# Minibinder substitutions against a Gordonia DUF2742 protein

The target was a DUF2742 domain-containing protein from Gordonia, possibly a single domain of it.

Target sequence: MAVNYPATRSFIVRAGLLVPSPQFATPGWLDLDPADPRWRSSIARAALAWAYETHTLAETLADQLRADDKLARQRLREMSHDLSAATSWASKAKVIRDRAEFDREHPDLRRRPAC

Its site was mostly helical, running from Trp39 through Trp50 to Asp68, with additions from the N-terminal helix and from loop residues such as Phe24. The starting design was a 66-residue minibinder with two helices.

Starting sequence: SKEEFLEFLIEQLESIENIKKMAKKLKNASPSVRKILRRMVDKSKTSEIALKILVEIVKEEIEEEN

The predicted pose of the binder on its target:
């Protein structure tokens, strides 16, 4: 859901609310009389700053989500490779153990009888 | 018109609520995504106050004209 920053800015400019003014909610603003045009201008500038921040947020999040997705795919490829390597090593170790166990149990049959 | 301006201000307030909801929905996202959303929620606090004040100002002006 995108904030319409250009339209918001246009309305604020047409209302005459963009004059030099202190930052909203600072001591400089708090000292202003509400009848002073700068009082309303500071409020409008804060609203406009928010519209700008939300306008750019979608791009920032999309960039970060794409980066996170790229990293997650890379980690999945690395994990798949590590699992394959570990499985192969475990299979080789099992064959060695099984052969050694067979040889111990059948010293007279060191030739492979199933061959 | 002032009615159109009021509508745009209310839409800005809705964007704050939408960002808060997004932060809840993405609580299991990466630390970087959560930091971005937390920063936006924190920044929204001052903006929400300004928007609410401006909404009331515009509403009063519309009522005075009617």
């Amino acid at each position: 859901m995108a904030v319409n920053y250009p339209a918001t800015r246009s309305f604020i400019v047409r209302a005459g609310l963009l004059v030099p003014s202190p930052q909203f909610a600072t001591p400089g603003w708090l000292d202003l009389d509400p009848a002073d045009p700068r009082w309303r201008s500071s409020i409008a500038r804060a609203a406009l700053a928010w519209a700008y921040e939300t306008h750019t947020l979608a791009e920032t999040l999309a960039d970060q989500l794409r980066a996170d997705d790229k990293l997650a795919r890379q980690r999945l490829r690395e994990m798949s490779h590590d699992l394959s390597a570990a499985t192969s090593w475990a299979s080789k170790a099992k064959v060695i153990r099984d052969r050694a166990e067979f040889d111990r149990e059948h010293p007279d049959l060191r030739r492979r009888p199933a061959c | 018109s002032k009615e159109e301006f009021l509508e745009f201000l209310i839409e800005q307030l809705e964007s704050i609520e939408n960002i808060k909801k997004m932060a809840k929905k993405l609580k299991n996202a990466s630390p970087s995504v959560r930091k971005i959303l937390r920063r936006m929620v924190d920044k929204s606090k001052t903006s929400e106050i300004a928007l609410k004040i401006l909404v009331e100002i515009v509403k009063e002006e519309i009522e005075e004209e009617n």

All structures and effects came from computational prediction, and none was confirmed by experiment. Each round altered the current lead, initially the starting design, and was compared with it. Every substitution was in the binder.

## Round 1: Ser15Ile and Lys43Gly

Ser15Ile with Lys43Gly left the predicted interaction essentially unchanged and was not kept. On helix 1, position 15 traded a hydrogen bond to target Trp50 for packing against that residue and target Val3. On helix 2, glycine gave up the salt bridge to target Glu53. The new hydrophobic contact may have offset the polar losses.

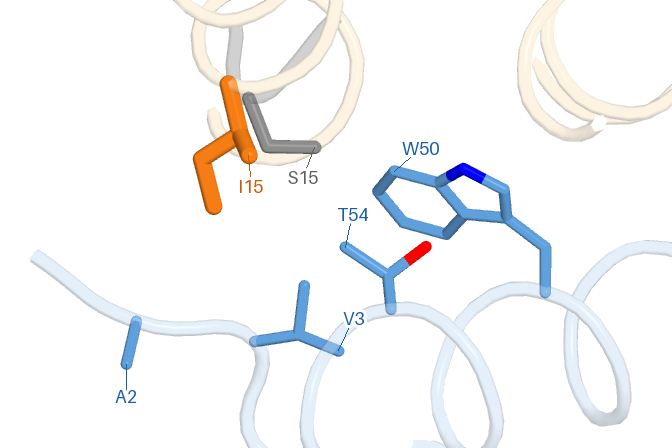
Ser15Ile with target Ala2, Val3, Trp50 and Thr54, showing the old side chain in gray, the new in orange and target residues in blue. Each close-up shows one of several predicted models, with close polar atoms joined by dashes; the text counts only contacts that most of the models share.

## Round 2: Glu4Phe and Ile19Arg

The Glu4Phe, Ile19Arg variant fell far below the current lead in predicted binding. It had no reliable pose. Binder Glu4 had made no stable contact, whereas Ile19 had rested against target Trp50 and Leu57, a hydrophobic surface that plausibly suited charged arginine poorly.

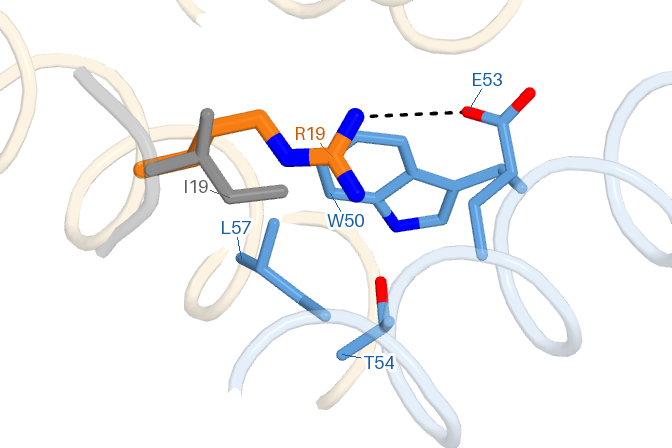
Ile19Arg with target Trp50, Glu53, Thr54 and Leu57.

## Round 3: Phe8Trp and Glu61Asn

Phe8Trp and Glu61Asn yielded a tighter predicted binder, which became the current lead. Binder Phe8 had lacked a consistent partner, but the larger tryptophan ring reached target Thr8 and Ala51. That packing probably outweighed the loss of the salt bridge between binder Glu61 and target Arg40.

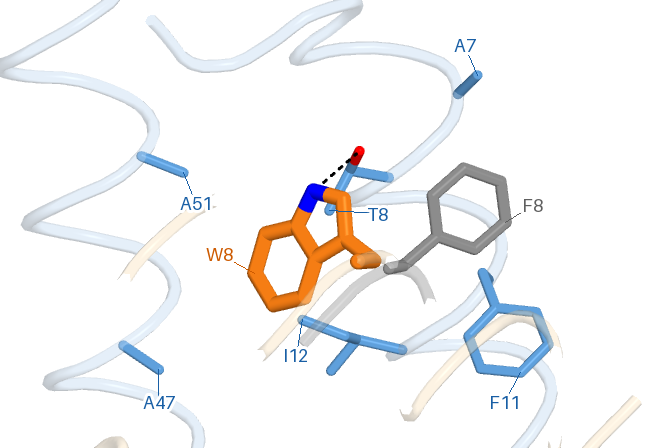
Phe8Trp with target Ala7, Thr8, Phe11, Ile12, Ala47 and Ala51.

## Round 4: Ile19Leu and Ala50Leu

Together, Ile19Leu and Ala50Leu greatly weakened the predicted interaction. The complex could not be modelled with confidence. Binder Ala50 had sat against target Phe24, where leucine may have been too bulky. The altered branching at position 19, beside target Trp50 and Leu57, could also have mattered.

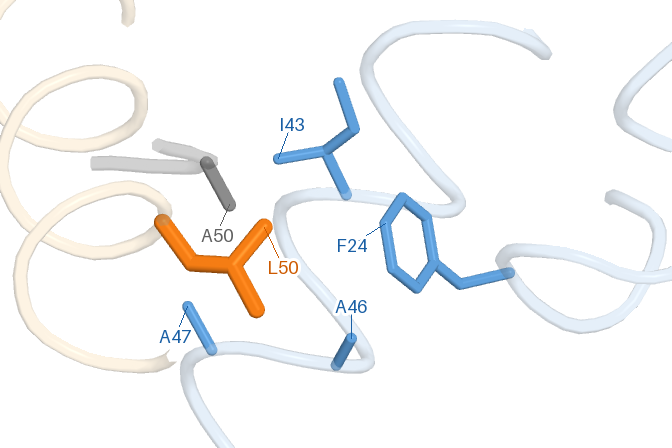
Ala50Leu with target Phe24, Ile43, Ala46 and Ala47.

## Round 5: Phe5Trp and Met40Arg

The Phe5Trp, Met40Arg variant underperformed the current lead in modelled binding. At position 5, tryptophan touched target Thr8 but lost the phenylalanine's contacts with target Phe11 and Ile12. At position 40, arginine retained much of the methionine's packing and added a salt bridge to target Glu53 and a hydrogen bond to target Thr54. These polar gains apparently did not make up for the lost hydrophobic contact.

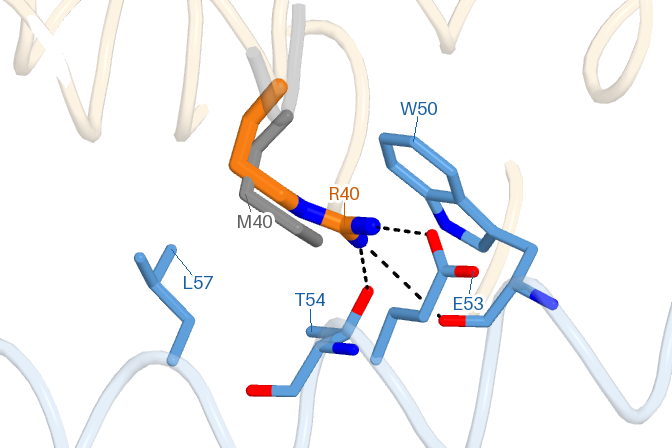
Met40Arg with target Trp50, Glu53, Thr54 and Leu57.

## Round 6: Met40Asn and Leu54Tyr

Met40Asn with Leu54Tyr gave a much looser predicted binder. No dependable pose emerged. Short, polar asparagine may have failed to cover the surface from target Trp50 to Leu57 as methionine had, while tyrosine may have brought a hydroxyl into the nonpolar patch around target Ile43.

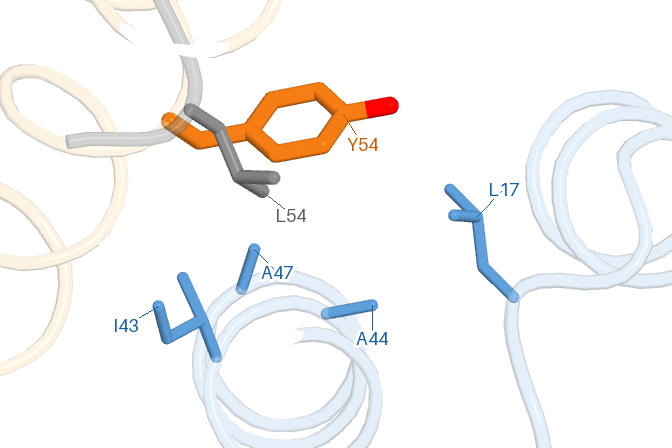
Leu54Tyr, with the variant laid onto the earlier design's pose, beside target Leu17, Ile43, Ala44 and Ala47.

## Round 7: Glu4Asn and Asn61Glu

Glu4Asn and Asn61Glu strengthened the predicted interaction, and both were carried forward. Position 4 stayed clear of the target. Returning glutamate to position 61 restored the salt bridge to target Arg40, the likelier source of the gain, and the current lead now combined it with Trp8.

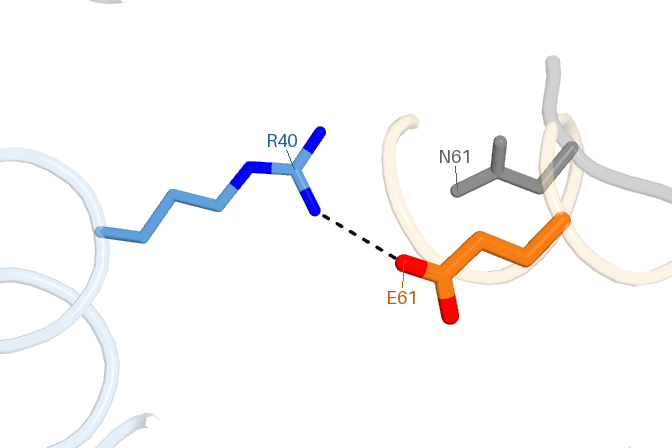
Asn61Glu with target Arg40.

## Round 8: Ser15Ile and Leu54Phe

The Ser15Ile, Leu54Phe variant trailed the current lead in predicted binding. Phenylalanine kept the leucine's contacts with target Ile43 and Ala44 and extended to target Leu17 and Ala47. However, binder Ile15 gave up the hydrogen bond to target Trp50 for only a glancing contact, and binder Ile19 and Met40 lost some packing. Those losses may have dominated.

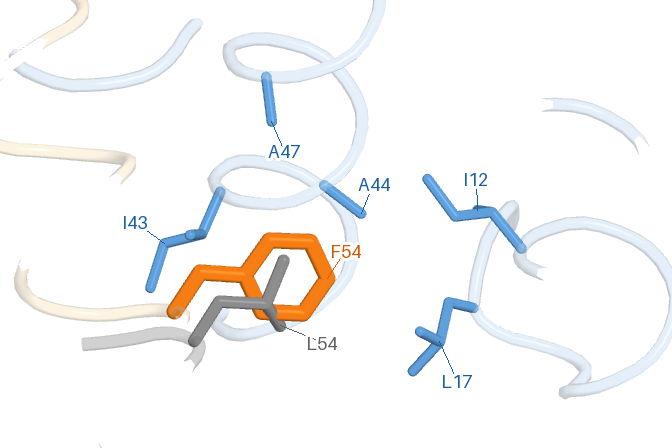
Leu54Phe with target Ile12, Leu17, Ile43, Ala44 and Ala47.

## Round 9: Lys2Leu, Phe5Leu and Leu54Phe

Lys2Leu, Phe5Leu and Leu54Phe produced a tighter predicted binder, and all were kept. Binder Leu2 met target Phe11, where lysine had made no lasting contact. Binder Leu5 held target Phe11 and Ile12 but released Thr8, while Phe54 spread across target Ile12, Leu17, Ile43, Ala44 and Ala47.

The hydrogen bond from binder Ser15 disappeared here too, as did some packing by Ile19 and Met40. The different result from round 8 suggested that Phe54 paid off alongside the new leucines, or that Ile15 had been a burden there.

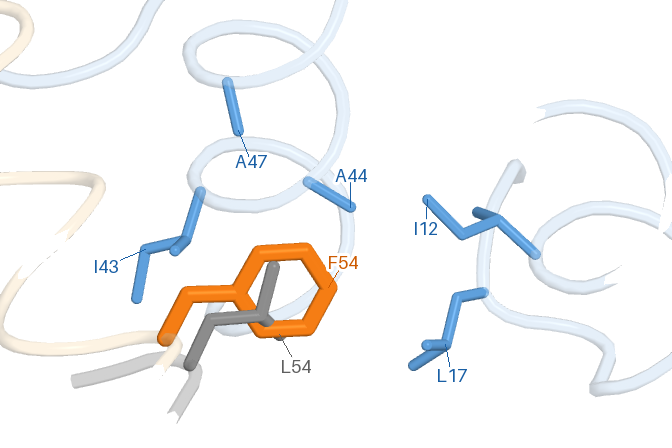
Leu54Phe with target Ile12, Leu17, Ile43, Ala44 and Ala47.

## Round 10: Ser15Ile and Ile53Leu

Ser15Ile with Ile53Leu made little difference to the predicted interaction, so the current lead stayed. Position 15 only brushed the target with either side chain. Binder Leu53 kept target Phe24 and Ile43 and exchanged Trp39 for Trp29, apparently an even trade between aromatic neighbours.

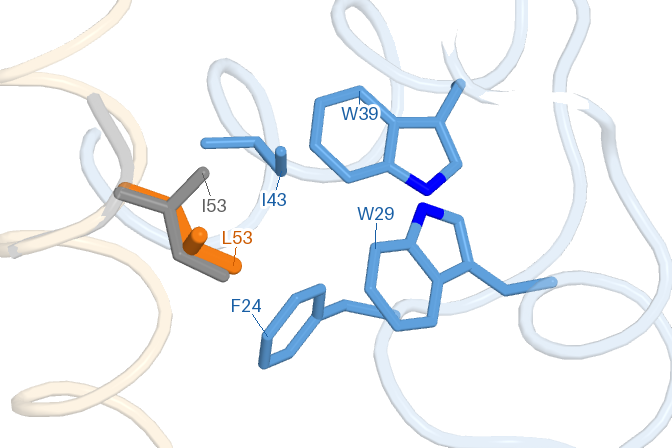
Ile53Leu with target Phe24, Trp29, Trp39 and Ile43.

## Round 11: Leu26Tyr and Lys43Gly

Predicted binding of the Leu26Tyr, Lys43Gly variant was far poorer than the current lead's. Glycine removed the lysine's salt bridge to target Glu53 and its packing on target Leu57, and binder Leu2, Trp8 and Phe54 also lost contacts. Position 26 engaged the target neither before nor after. Since Lys43Gly had been tolerated in round 1, either the tyrosine acted indirectly or this lead relied more on Lys43.

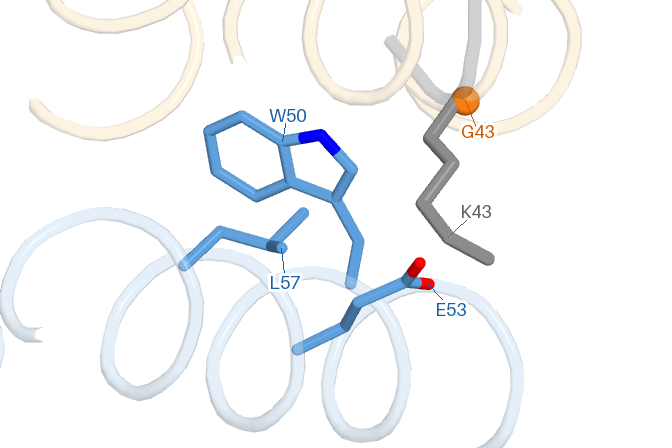
Lys43Gly with target Trp50, Glu53 and Leu57.

## Round 12: Ile19Ser and Val33Met

Ile19Ser and Val33Met yielded a far looser predicted binder. Its placement on the target was uncertain. Serine removed the hydrophobic bulk that had met target Trp50, and methionine may have been too long for the space valine had occupied against target Gln64 and Leu65.

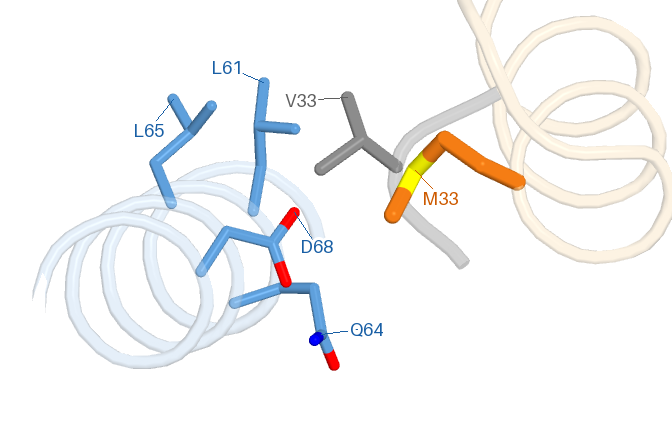
Val33Met, with the variant laid onto the earlier design's pose, beside target Leu61, Gln64, Leu65 and Asp68.

## Round 13: Ile19Met, Ala50Gly and Ile53Met

Ile19Met, Ala50Gly and Ile53Met sharply weakened the predicted interaction. No trustworthy pose was found. Flexible methionines replaced isoleucines that had met target Trp50 and the patch formed by target Phe24, Trp39 and Ile43. Glycine removed the methyl group facing target Phe24 and may also have destabilized helix 2.

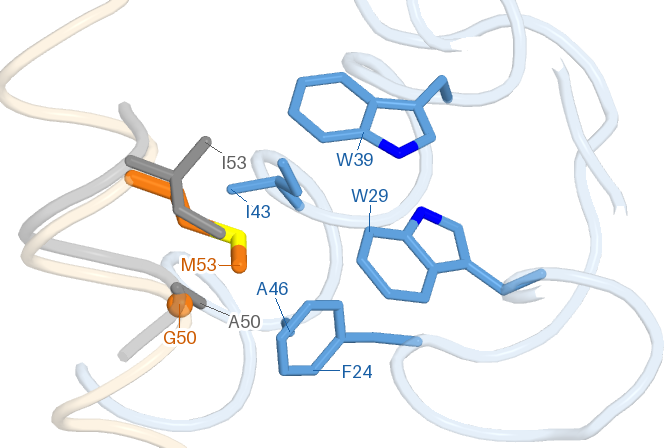
Ile53Met and Ala50Gly with target Phe24, Trp29, Trp39, Ile43 and Ala46.

## Round 14: Ser15Ile, Leu26Tyr and Lys43Gly

The Ser15Ile, Leu26Tyr, Lys43Gly variant lagged far behind the current lead in computed binding. Binder Ile15 now packed against target Met1 and Trp50, but Ile19 lost its hold on that tryptophan. As in round 11, the salt bridge to target Glu53 was gone and binder Tyr26 found no partner. Adding Ile15 did not rescue that pair.

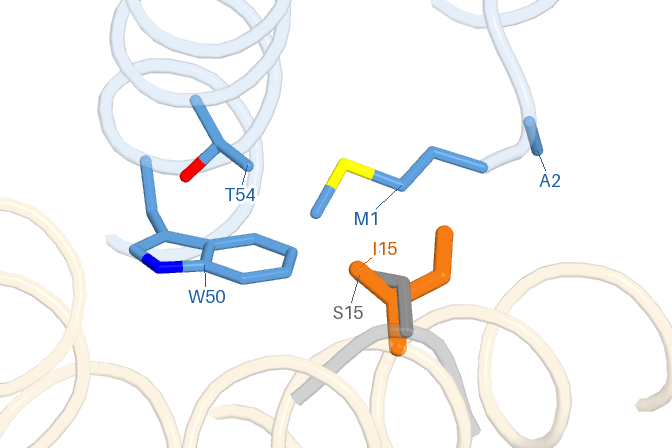
Ser15Ile with target Met1, Ala2, Trp50 and Thr54.

## Round 15: Asn18Glu and Ile53Leu

Asn18Glu and Ile53Leu gave a binder predicted to be roughly equivalent to the current lead, and were not retained. Position 18 remained outside the interface. Binder Leu53 again swapped target Trp39 for Trp29, supporting the view that either branched side chain fitted there.

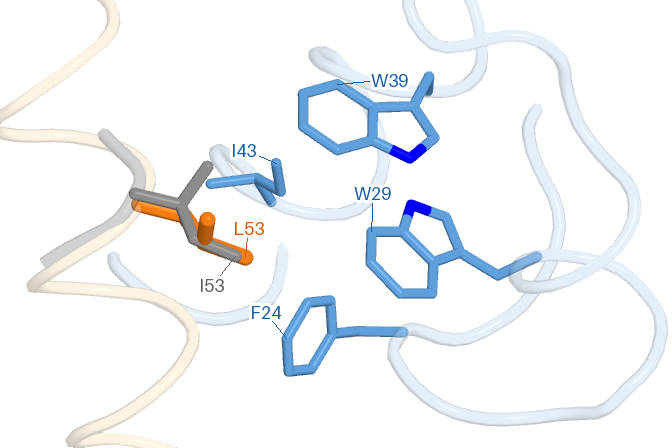
Ile53Leu with target Phe24, Trp29, Trp39 and Ile43.

## Round 16: Ser32Asn, Leu37Ile and Ala50Glu

Ser32Asn, Leu37Ile and Ala50Glu greatly reduced the predicted strength of the interaction. Binder Asn32 preserved the contact with target Gln64, but Ile37 only grazed target Leu61, where leucine had packed. Binder Glu50 lost target Phe24 altogether, plausibly because a carboxylate was a poor match for that aromatic surface.

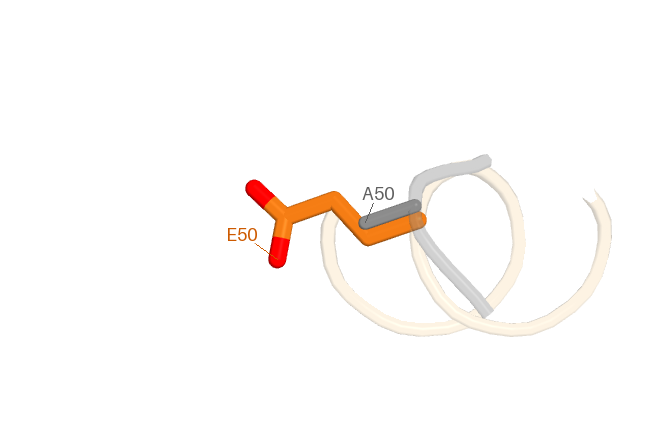
Ala50Glu, with the old binder laid onto the new pose and no target residue close enough to draw.

## Round 17: Lys43Met, Ser44Trp and Leu51Ile

The Lys43Met, Ser44Trp, Leu51Ile variant fell well short of the current lead in predicted binding. Methionine packed broadly from target Trp50 to Leu57 but could not form the salt bridge to Glu53. Positions 44 and 51 kept their partners, while binder Trp8 lost target Thr8 and Ala47. The bulky tryptophan at position 44, against target Trp50, may have shifted the interface.

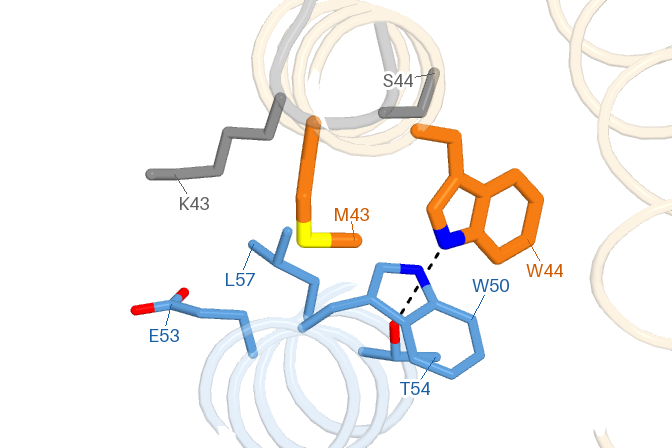
Lys43Met and Ser44Trp with target Trp50, Glu53, Thr54 and Leu57.

## The final design

The round 9 design was the best overall, with a confidently modelled interface and far better predicted binding than the start. It carried Lys2Leu, Glu4Asn, Phe5Leu, Phe8Trp and Leu54Phe, with Glu61 restored.

Final sequence: SLENLLEWLIEQLESIENIKKMAKKLKNASPSVRKILRRMVDKSKTSEIALKIFVEIVKEEIEEEN

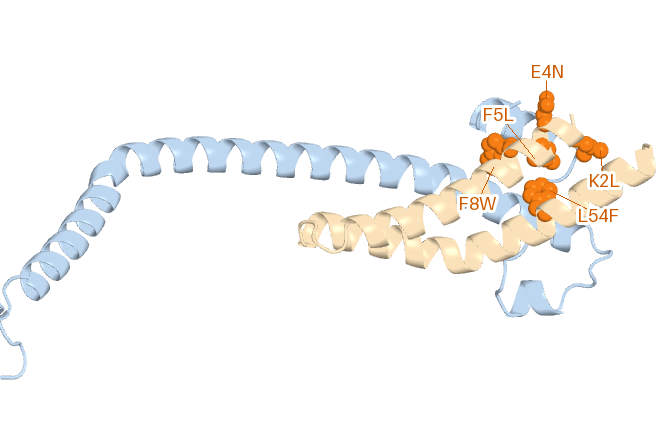
The whole final complex, with the target pale blue, the binder pale orange and side chains that differ from the start as orange spheres.

## What the predictions favored for this target

The predictions favored broad hydrophobic coverage, although no substitution was tested alone. The best combination placed leucines at binder positions 2 and 5 against target Phe11, tryptophan at 8 over target Thr8, Ala47 and Ala51, and phenylalanine at 54 in the patch around target Leu17 and Ile43.

Target Trp50 was surrounded by binder Ile16, Ile19, Leu51 and the small Ser44 and Ser47. Target Phe24 was best served by alanine at binder position 50 and isoleucine or leucine at 53. Binder Val33, Ile36, Leu37 and Met40 covered the far end of the target helix. Charge was favored where it had a partner, with binder Glu61 at target Arg40 and, less certainly, binder Lys43 at target Glu53.

The predictions argued against replacing binder Ile19 or Ala50, since every variant doing so fared far worse. They also discouraged, more tentatively, polar residues at position 40, tryptophan at 5 or 44, and tyrosine at 26 or 54.